# Mutations in a nanobody directed at a PHP domain-containing protein

Target, a bacterial PHP domain-containing protein: MLMDMHIHTHFSPCSVIDILQLLRKAREIGLDGICITDHDTMASKSVFENIADDLGLCVMIGMEYTTTKGDFLIFGPIEHIQPQMDAEDLLRWVQEEGGIAIPAHPFRKYRPVNYSILQSSKIIEGLNGRNCPSENELSRNWAQEQGNGIKEIGGSDAHTIEEVGRMVTIFEKNMVPPQNLWVRFRY

Starting nanobody binder, numbered sequentially along the chain: QVQLVETGGGLVQAGGSLRLSCAASGNTSGIYYEGWYRQAPGKQRELVAAINRNGPTIYADSVQGRFTISRDNAKNAVYLQMNSLTPEDTAVYFCNALLIIGGTYGDAKSYWGQGTQVTVSS

The two are predicted to dock like this:
Amino acid sequence: MLMDMHIHTHFSPCSVIDILQLLRKAREIGLDGICITDHDTMASKSVFENIADDLGLCVMIGMEYTTTKGDFLIFGPIEHIQPQMDAEDLLRWVQEEGGIAIPAHPFRKYRPVNYSILQSSKIIEGLNGRNCPSENELSRNWAQEQGNGIKEIGGSDAHTIEEVGRMVTIFEKNMVPPQNLWVRFRY
Amino acid sequence: QVQLVETGGGLVQAGGSLRLSCAASGNTSGIYYEGWYRQAPGKQRELVAAINRNGPTIYADSVQGRFTISRDNAKNAVYLQMNSLTPEDTAVYFCNALLIIGGTYGDAKSYWGQGTQVTVSS
């Protein structure tokens, strides 16, 4: 199962991607699924609910949540999330609701994740399609240094349609996200 | 409130063409996209095609290359050109509009037309 786990639509101020355009692109390039992680919003959710489930795509609606200590991809029952929580409160709240919070681009030079928070993480974005190669290498090297405990995801961080699918996460055949994130990265 | 009125359905021979029209009236300023769905006897309603007001489109695999969705912004009208019709295209066709109400969590309202019958004889 091939998923792009980090995508922005035009519901993010910095992205120009339309949802119909995105669905068409995902099918054209052979993705099995996409995760919508617009900045601090889930406003795209109703569009997917109305289009119908017969598109043959796994679509997950989450959020890229902005904090002073980094950005986090969040998924699960998060519909009642409050704005502007600090990172520690965000992580606790998401866990209490049964969701998942994933440090995004944790070694991006100008927007990293605070190291003490990163050290407590079990899942990180190891490959980001908008990072330079050295930023991704830092993420991968850090995860390897932690031993077998860190799972890594890949996402494009797409803001234009051409960026969709640049980095993806591969799930095993019998797994569906977000449960049991046993993944292999593929470019 | 938004009202949607479909026209253009009917009986056609296999290989033939039909053009469906959907006229929208009422408070249409918040419409995010319009689409066509269809429901054959004994089947669930399925997406046929959708169009965003800025032009992007999507099609079901079963109609890709045969059907074309388009819109006239001035008339608040959406069209479905159906070519190379087969008996499997026989269904009631519904116009749909999704209106974005807003909010961080994506409140919206979906509006449906009454449906128009398309019958393709072999």

All structures and outcomes here are computed predictions, not measurements.

## Variant 1

The binder's Tyr33 is mutated to Trp, Gly106 to Tyr, Asp107 to Thr and Ala108 to Lys. Tyr33, in CDR1, packs against target Val47, Asn50 and Ile51 and hydrogen-bonds to Asn50. The CDR3 residues lie by target Ser46, which bonds to the Gly106 backbone.

The complex is likely much looser than with the parent, here the starting design, which is kept. The binder docks differently, with Tyr106 and Lys108 engaging target Asp40 and Thr66. The larger side chains may not fit the original site.

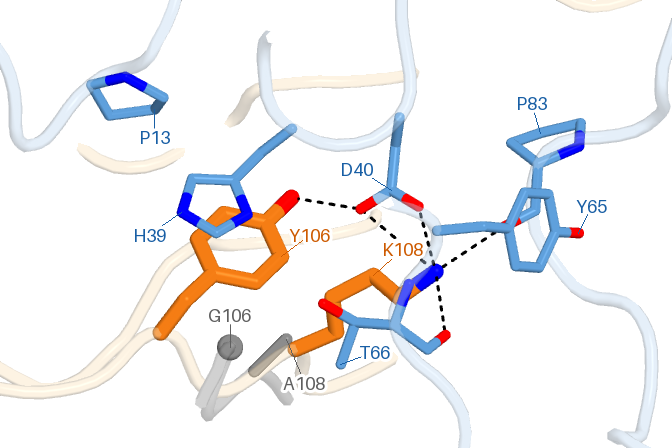
Gly106 to Tyr and Ala108 to Lys near target Asp40 and Thr66, with the old binder overlaid on the new pose (old side chains gray, new orange, target blue). Throughout, dashed lines are the polar contacts of just the one model drawn; some don't hold up in repeat predictions, and the text doesn't count them.

## Variant 2

Tyr33 is mutated to Trp and Asn96 to Thr. Both original residues hydrogen-bond to target Asn50.

This binder should bind far less avidly than the parent, which stays. No reliable pose emerges. Trp lacks the tyrosine hydroxyl and Thr is shorter than Asn, so both bonds may be lost.

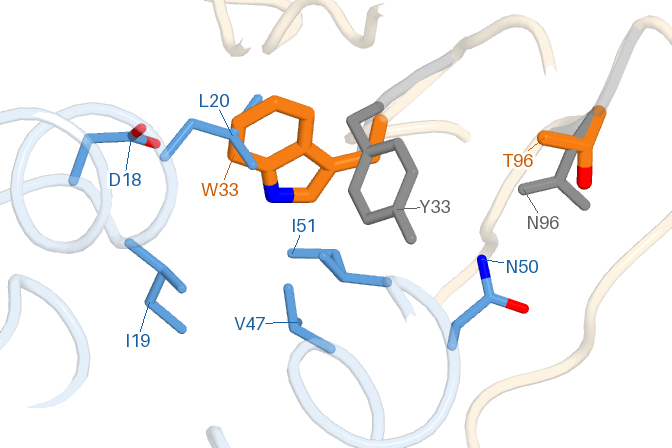
Tyr33 to Trp and Asn96 to Thr on the parent's pose, near target Val47, Asn50 and Ile51.

## Variant 3

Ile31 is mutated to Leu, Asn54 to Ser, Tyr105 to Thr and Ala108 to Ser. Only Tyr105 makes substantial contact, with target Glu79 and the Ile81 backbone.

The predicted interaction roughly matches that of the parent, which is retained. Thr105 still meets target Glu79 but loses the backbone bond, suggesting that the tyrosine is dispensable.

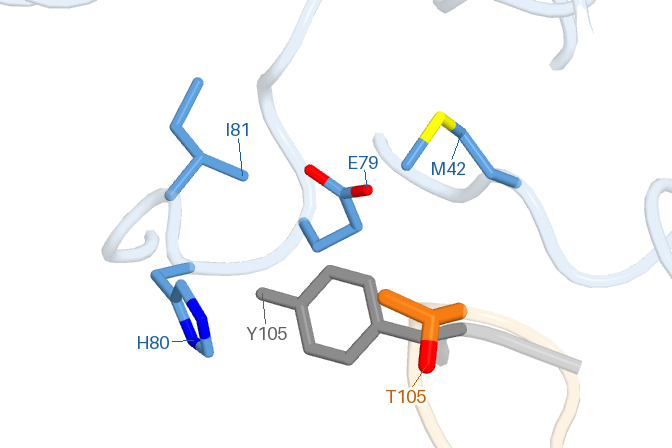
Tyr105 to Thr, with target Glu79 and Ile81.

## Variant 4

Ile58 is mutated to Leu and Tyr105 to Thr. Ile58, in CDR2, rests against target Leu23 and Leu55, while Tyr105 reaches target Glu79 and Ile81.

The predicted outcome is an improvement, and this variant becomes the parent. Leu58 contacts target Leu20, Leu23 and Arg24, binder Ala50 gains contact with Leu20, and Thr105 only grazes target Ala43. Since Thr105 brings no evident gain in variant 3, a better fit of leucine against this helix is the likelier cause.

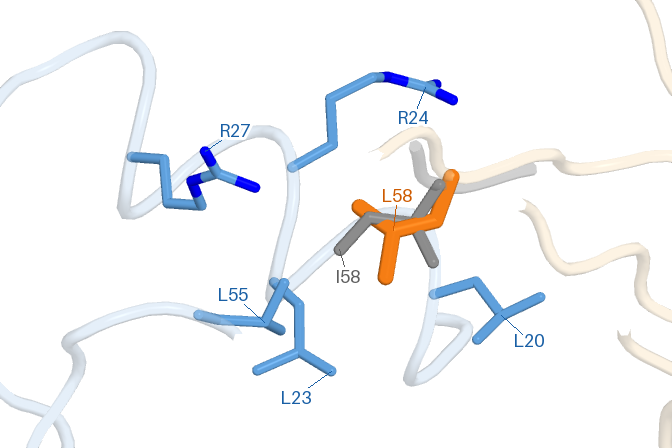
Ile58 to Leu, with target Leu20, Leu23, Arg24 and Leu55.

## Variant 5

Tyr32 is mutated to Lys, Pro56 to Val, Leu58 to Phe and Leu98 to Met. Tyr32 hydrogen-bonds to target His10, and Pro56 lies against target Asp18. Leu58 covers the target's Leu23 patch, and Leu98 meets target Val47 and Asn50.

Predicted binding comes out much weaker, and the parent stands. The variant has no well-defined pose. Losing the Tyr32 ring or crowding position 58 could each be responsible.

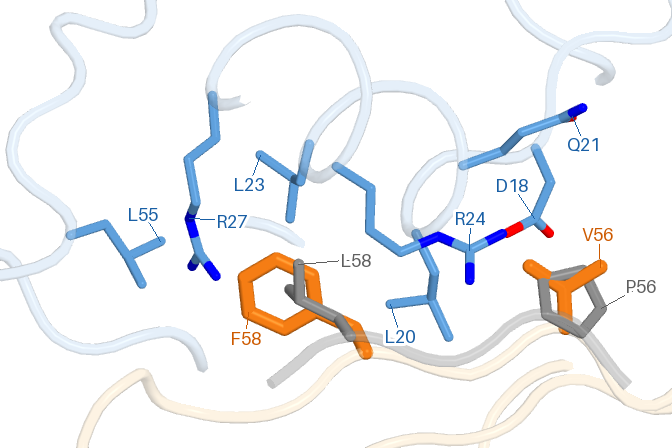
Leu58 to Phe and Pro56 to Val, with target Asp18, Leu20 and Leu23.

## Variant 6

Ala50 is mutated to Phe, Pro56 to Arg, Leu58 to Asp and Ser110 to Leu. Ala50 and Leu58 share target Leu20, Pro56 touches target Asp18, and Ser110 hydrogen-bonds to target Asn50.

The variant shows a large loss in predicted affinity and is discarded. Its placement is uncertain. Asp58 would put a charge against target leucines, and Leu110 has no hydroxyl to offer.

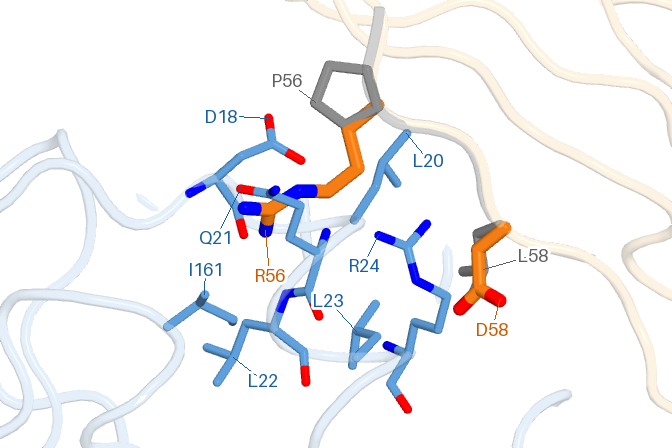
Leu58 to Asp and Pro56 to Arg on the parent's pose, near target Asp18, Leu20 and Leu23.

## Variant 7

Ile51 is mutated to Glu, Pro56 to Ala, Ile100 to Val and Gly106 to Trp. The isoleucines make only glancing contacts, Pro56 meets target Asp18, and the Gly106 backbone bonds to target Ser46.

The complex is likely far looser, so the parent remains. Ala56 contacts target Gln21, and Trp106 lies against target Phe11 and Ala43. Backbone bonds from binder positions 104 and 106 disappear, suggesting that the bulky ring displaces CDR3.

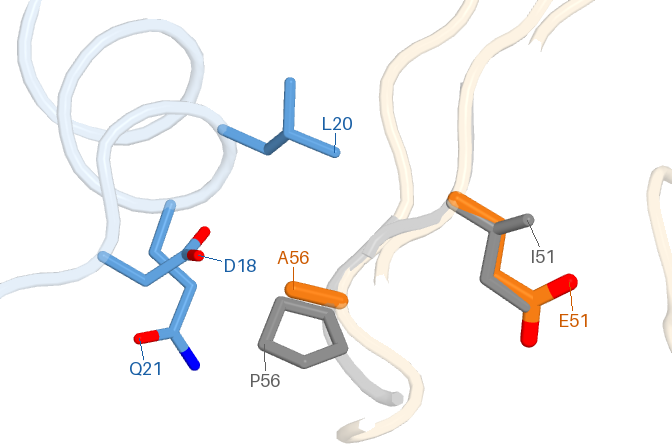
Pro56 to Ala and Ile51 to Glu, with target Asp18, Leu20 and Gln21.

## Variant 8

Pro56 is mutated to Asn, Leu98 to Phe and Gly103 to Val. Pro56 touches target Asp18, Leu98 packs against target Val47 and Asn50, and Gly103 skims target Phe11 and Ala43.

This binder should bind more avidly than the parent and replaces it. Asn56 adds a hydrogen bond to target Asp18, and Phe98 extends the packing to target Ser46, while Val103 remains peripheral. Both the amide and the broader ring plausibly help, but neither is tested alone.

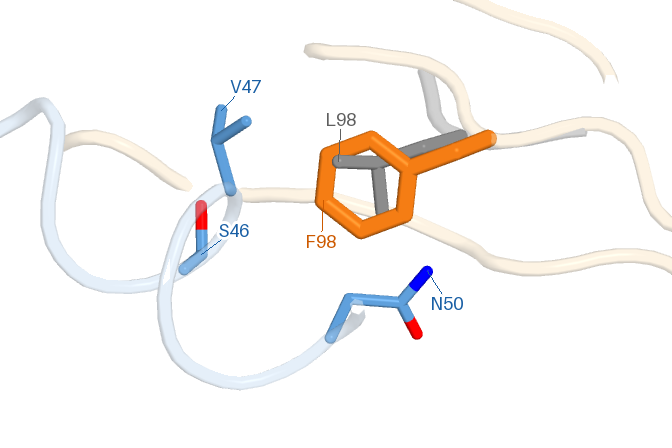
Leu98 to Phe, with target Ser46, Val47 and Asn50.

## Variant 9

Leu58 is mutated to Val, Phe98 to Met and Ala108 to Ile. Leu58 now contacts target Leu23, Arg24, Ile51 and Leu55. Phe98 covers target Ser46, Val47 and Asn50, and Ala108 brushes Ser46.

The modelled interaction is much weaker than that of the parent, which is kept. No dependable pose is found. Shorter Val and flexible Met probably fill the two packing sites less well.

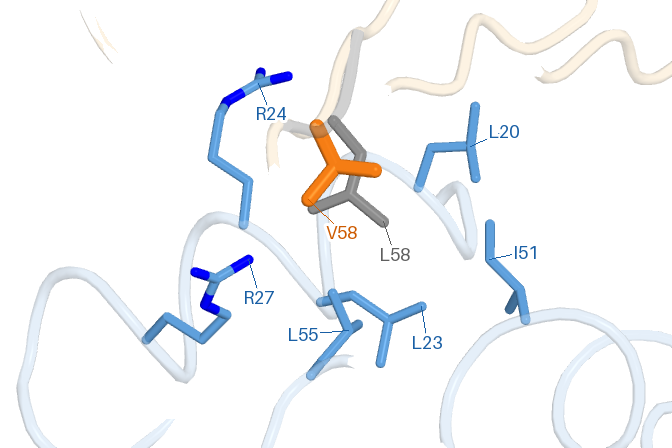
Leu58 to Val on the parent's pose, near target Leu23, Arg24, Ile51 and Leu55.

## Variant 10

Asn52 is mutated to Ile, Thr105 to Asn and Gly106 to Glu. Asn52, in CDR2, hydrogen-bonds to target Asp18 and touches Leu20. Thr105 makes little contact, and the Gly106 backbone bonds to target Ser46.

The predicted outcome is a large loss, leaving the parent in place. The pose is unresolved. Ile52 would set a nonpolar group beside a carboxylate, and Glu106 may disturb a loop conformation that needs glycine.

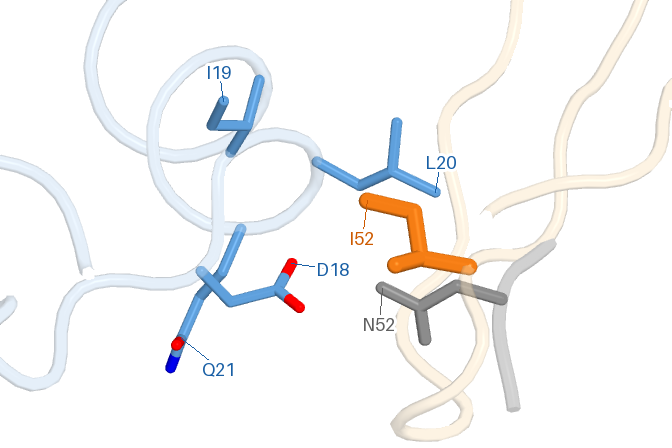
Asn52 to Ile on the parent's pose, near target Asp18 and Leu20.

## Variant 11

Tyr33 is mutated to Ser, Asn52 to Gln and Thr57 to Gln. Tyr33 engages target Asn50 and Ile51, Asn52 bonds to target Asp18, and the Thr57 backbone bonds to target Arg24.

Computed binding comes out far weaker, and the parent is unchanged. The binder finds no convincing position. Ser33 is probably too short to reach the tyrosine's partners, and Gln52 may be too long for its site.

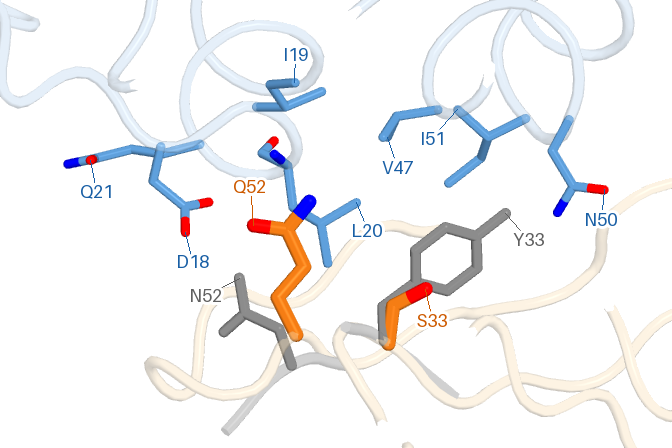
Asn52 to Gln and Tyr33 to Ser on the parent's pose, near target Asp18, Asn50 and Ile51.

## Variant 12

Tyr33 is mutated to Phe, Tyr59 to Met and Phe98 to Glu. Tyr33 and Phe98 both engage target Asn50, and the Tyr59 backbone bonds to target Arg27.

The variant shows a steep drop in predicted affinity and is set aside. No reliable pose results. Phe33 lacks the hydrogen-bonding hydroxyl, and Glu98 would bring a charge against target Val47.

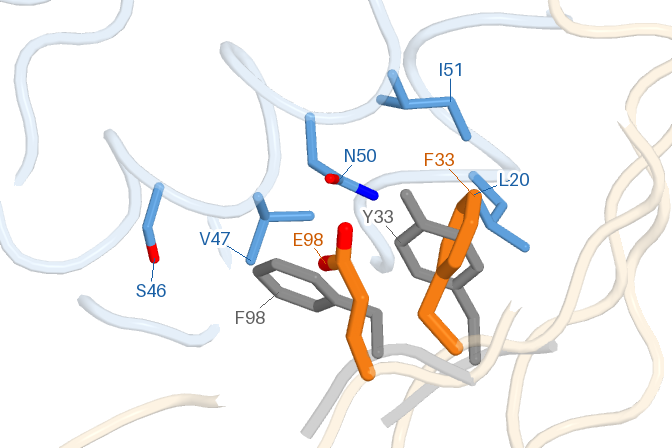
Tyr33 to Phe and Phe98 to Glu on the parent's pose, near target Val47, Asn50 and Ile51.

## Variant 13

Ala50 is mutated to Phe, Leu58 to Gly and Phe98 to Met. Ala50 lightly touches target Leu20 and Ile51, while Leu58 and Phe98 pack around target Leu23 and Val47, respectively.

The complex is likely much looser than with the parent, which is retained. The docking is uncertain. Gly58 removes a hydrophobic anchor, and the added ring at position 50 evidently does not compensate.

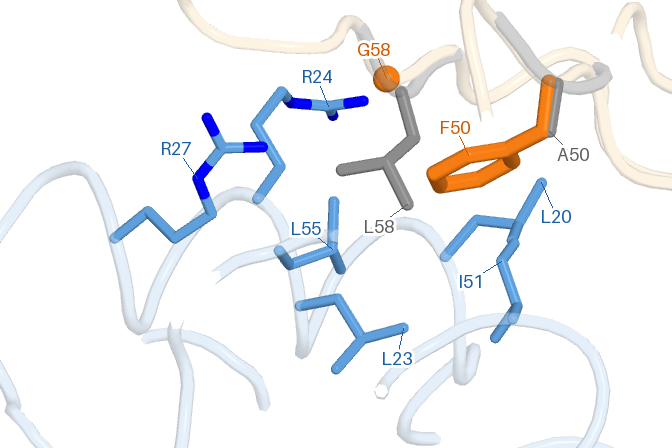
Leu58 to Gly and Ala50 to Phe on the parent's pose, near target Leu20, Leu23 and Ile51.

## Variant 14

Tyr32 is mutated to Leu and Gly106 to Arg. Tyr32 hydrogen-bonds to target His10 and packs against His10 and Val47. The Gly106 backbone bonds to target Ser46.

This binder should bind far less avidly, so the parent stays. Leu32 only grazes target Phe11 and Val47, and Arg106 rests on target Ala43. Both positions lose their hydrogen bonds, and either loss could explain the decline.

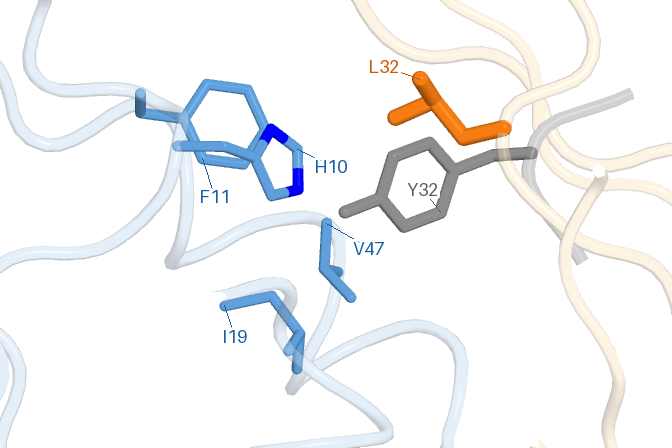
Tyr32 to Leu, with target His10, Phe11 and Val47.

## Variant 15

Glu34 is mutated to Met, Asn52 to Asp, Thr104 to Arg and Ala108 to Ser. Asn52 bonds to target Asp18, Glu34 has no persistent contact, and the two CDR3 residues touch the target only lightly.

The predicted interaction is stronger than that of the parent, and this variant takes its place. Arg104 hydrogen-bonds to the backbone of target Phe11 and His39, and its own backbone bonds to target Thr41. Binder Tyr33 and Tyr37 gain bonds to the target's Ile51 backbone. Arginine's long reach and multiple donors may drive the gain, although it is not isolated. Asp52 sits near the like-charged target Asp18 and could be merely tolerated.

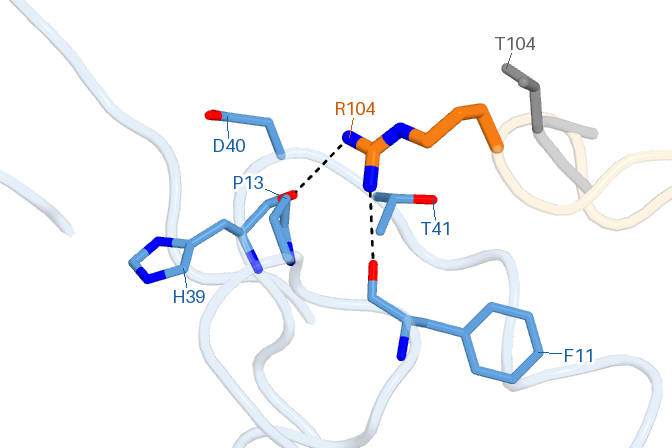
Thr104 to Arg, with target Phe11, His39 and Thr41.

## Variant 16

Tyr32 is mutated to Ile, Arg53 to Leu, Asn56 to His and Phe98 to Ser. Tyr32 engages target His10, Ile19 and Val47, and Arg53 skims His10. Asn56 bonds to target Asp18, and Phe98 covers target Ser46, Val47 and Asn50.

The predicted outcome is a large loss, and the parent is kept. The pose shifts. His56 preserves the bond to target Asp18 and Ser98 bonds to target Asn50, but Ile32 makes almost no contact. Removing two aromatic rings is the likely cost.

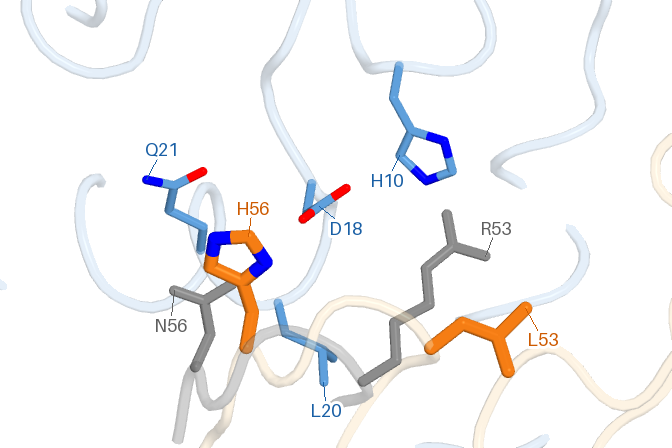
Asn56 to His and Arg53 to Leu, with target His10, Asp18 and Gln21.

## Variant 17

Tyr33 is mutated to Arg, Leu58 to Val, Arg104 to Lys and Ser110 to Tyr. Tyr33 and Ser110 bond to target Asn50, Leu58 fills the target's Leu23 patch, and Arg104 grips the target backbone at Phe11 and His39.

Modelled binding comes out much weaker, so the parent stands. No pose is trustworthy. Several anchors change at once, and Lys, though still positive, is unlikely to reproduce arginine's spread of hydrogen bonds.

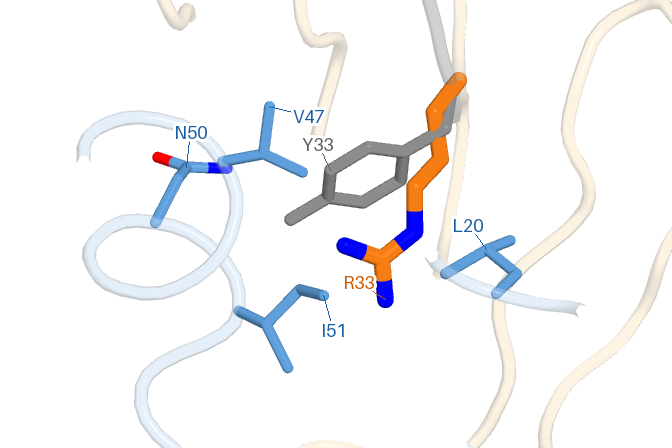
Tyr33 to Arg on the parent's pose, near target Asn50 and Ile51.

## Variant 18

Asp52 is mutated to Asn, Phe98 to Val, Ser108 to Val and Ser110 to Pro. Asp52 lies near target Asp18, Ser108 brushes target Ser46, and Phe98 and Ser110 both engage target Asn50.

The variant shows a large loss in predicted affinity and is not carried forward. Asn52 regains its bond to target Asp18, and Val108 packs against target Ser46 and Val47. However, Val98 and Pro110 scarcely reach target Asn50, and binder Tyr33 loses its hydrogen bonds. These losses probably outweigh the relief of charge repulsion.

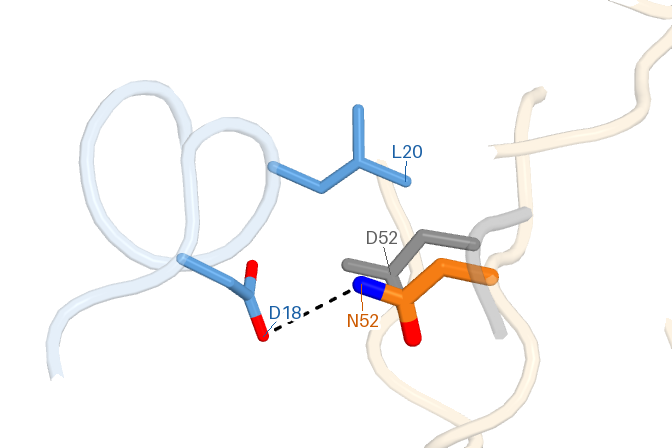
Asp52 to Asn, with target Asp18 and Leu20.

## Final design

The best design is variant 15, which combines the mutations of variants 4, 8 and 15. It is predicted to bind far better than the starting nanobody, with a confidently modelled interface.

Final sequence: QVQLVETGGGLVQAGGSLRLSCAASGNTSGIYYMGWYRQAPGKQRELVAAIDRNGNTLYADSVQGRFTISRDNAKNAVYLQMNSLTPEDTAVYFCNAFLIIGVRTGDSKSYWGQGTQVTVSS

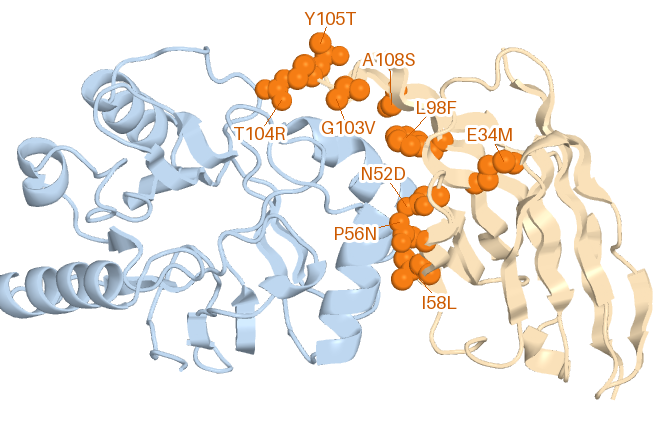
The final complex, with the target pale blue, the binder pale orange and side chains that differ from the start as orange spheres.

## What the predictions favor

Every variant combines mutations, so preferences at single positions are inferences. Around target Ser46 to Ile51, the predictions favor binder Phe98 for packing and Tyr33, Tyr37, Asn96 and Ser110 for hydrogen bonds centered on target Asn50. Binder Tyr32 supplies a ring and a hydroxyl to target His10.

At the helix bearing target Leu20 to Arg27, they favor a small residue at binder position 50 and leucine at 58, with binder Asp61 forming a salt bridge to Arg27. Target Asp18 suits short polar side chains such as binder Asn54 and Asn56, with Asn or Asp accepted at 52. In CDR3, Arg104 suits the exposed target backbone at Phe11 and His39, and Gly106 keeps the loop against target Ser46.

The predictions disfavor replacing binder Tyr32, Tyr33 or Gly106, shrinking Phe98, and placing a smaller, aromatic or charged residue at position 58.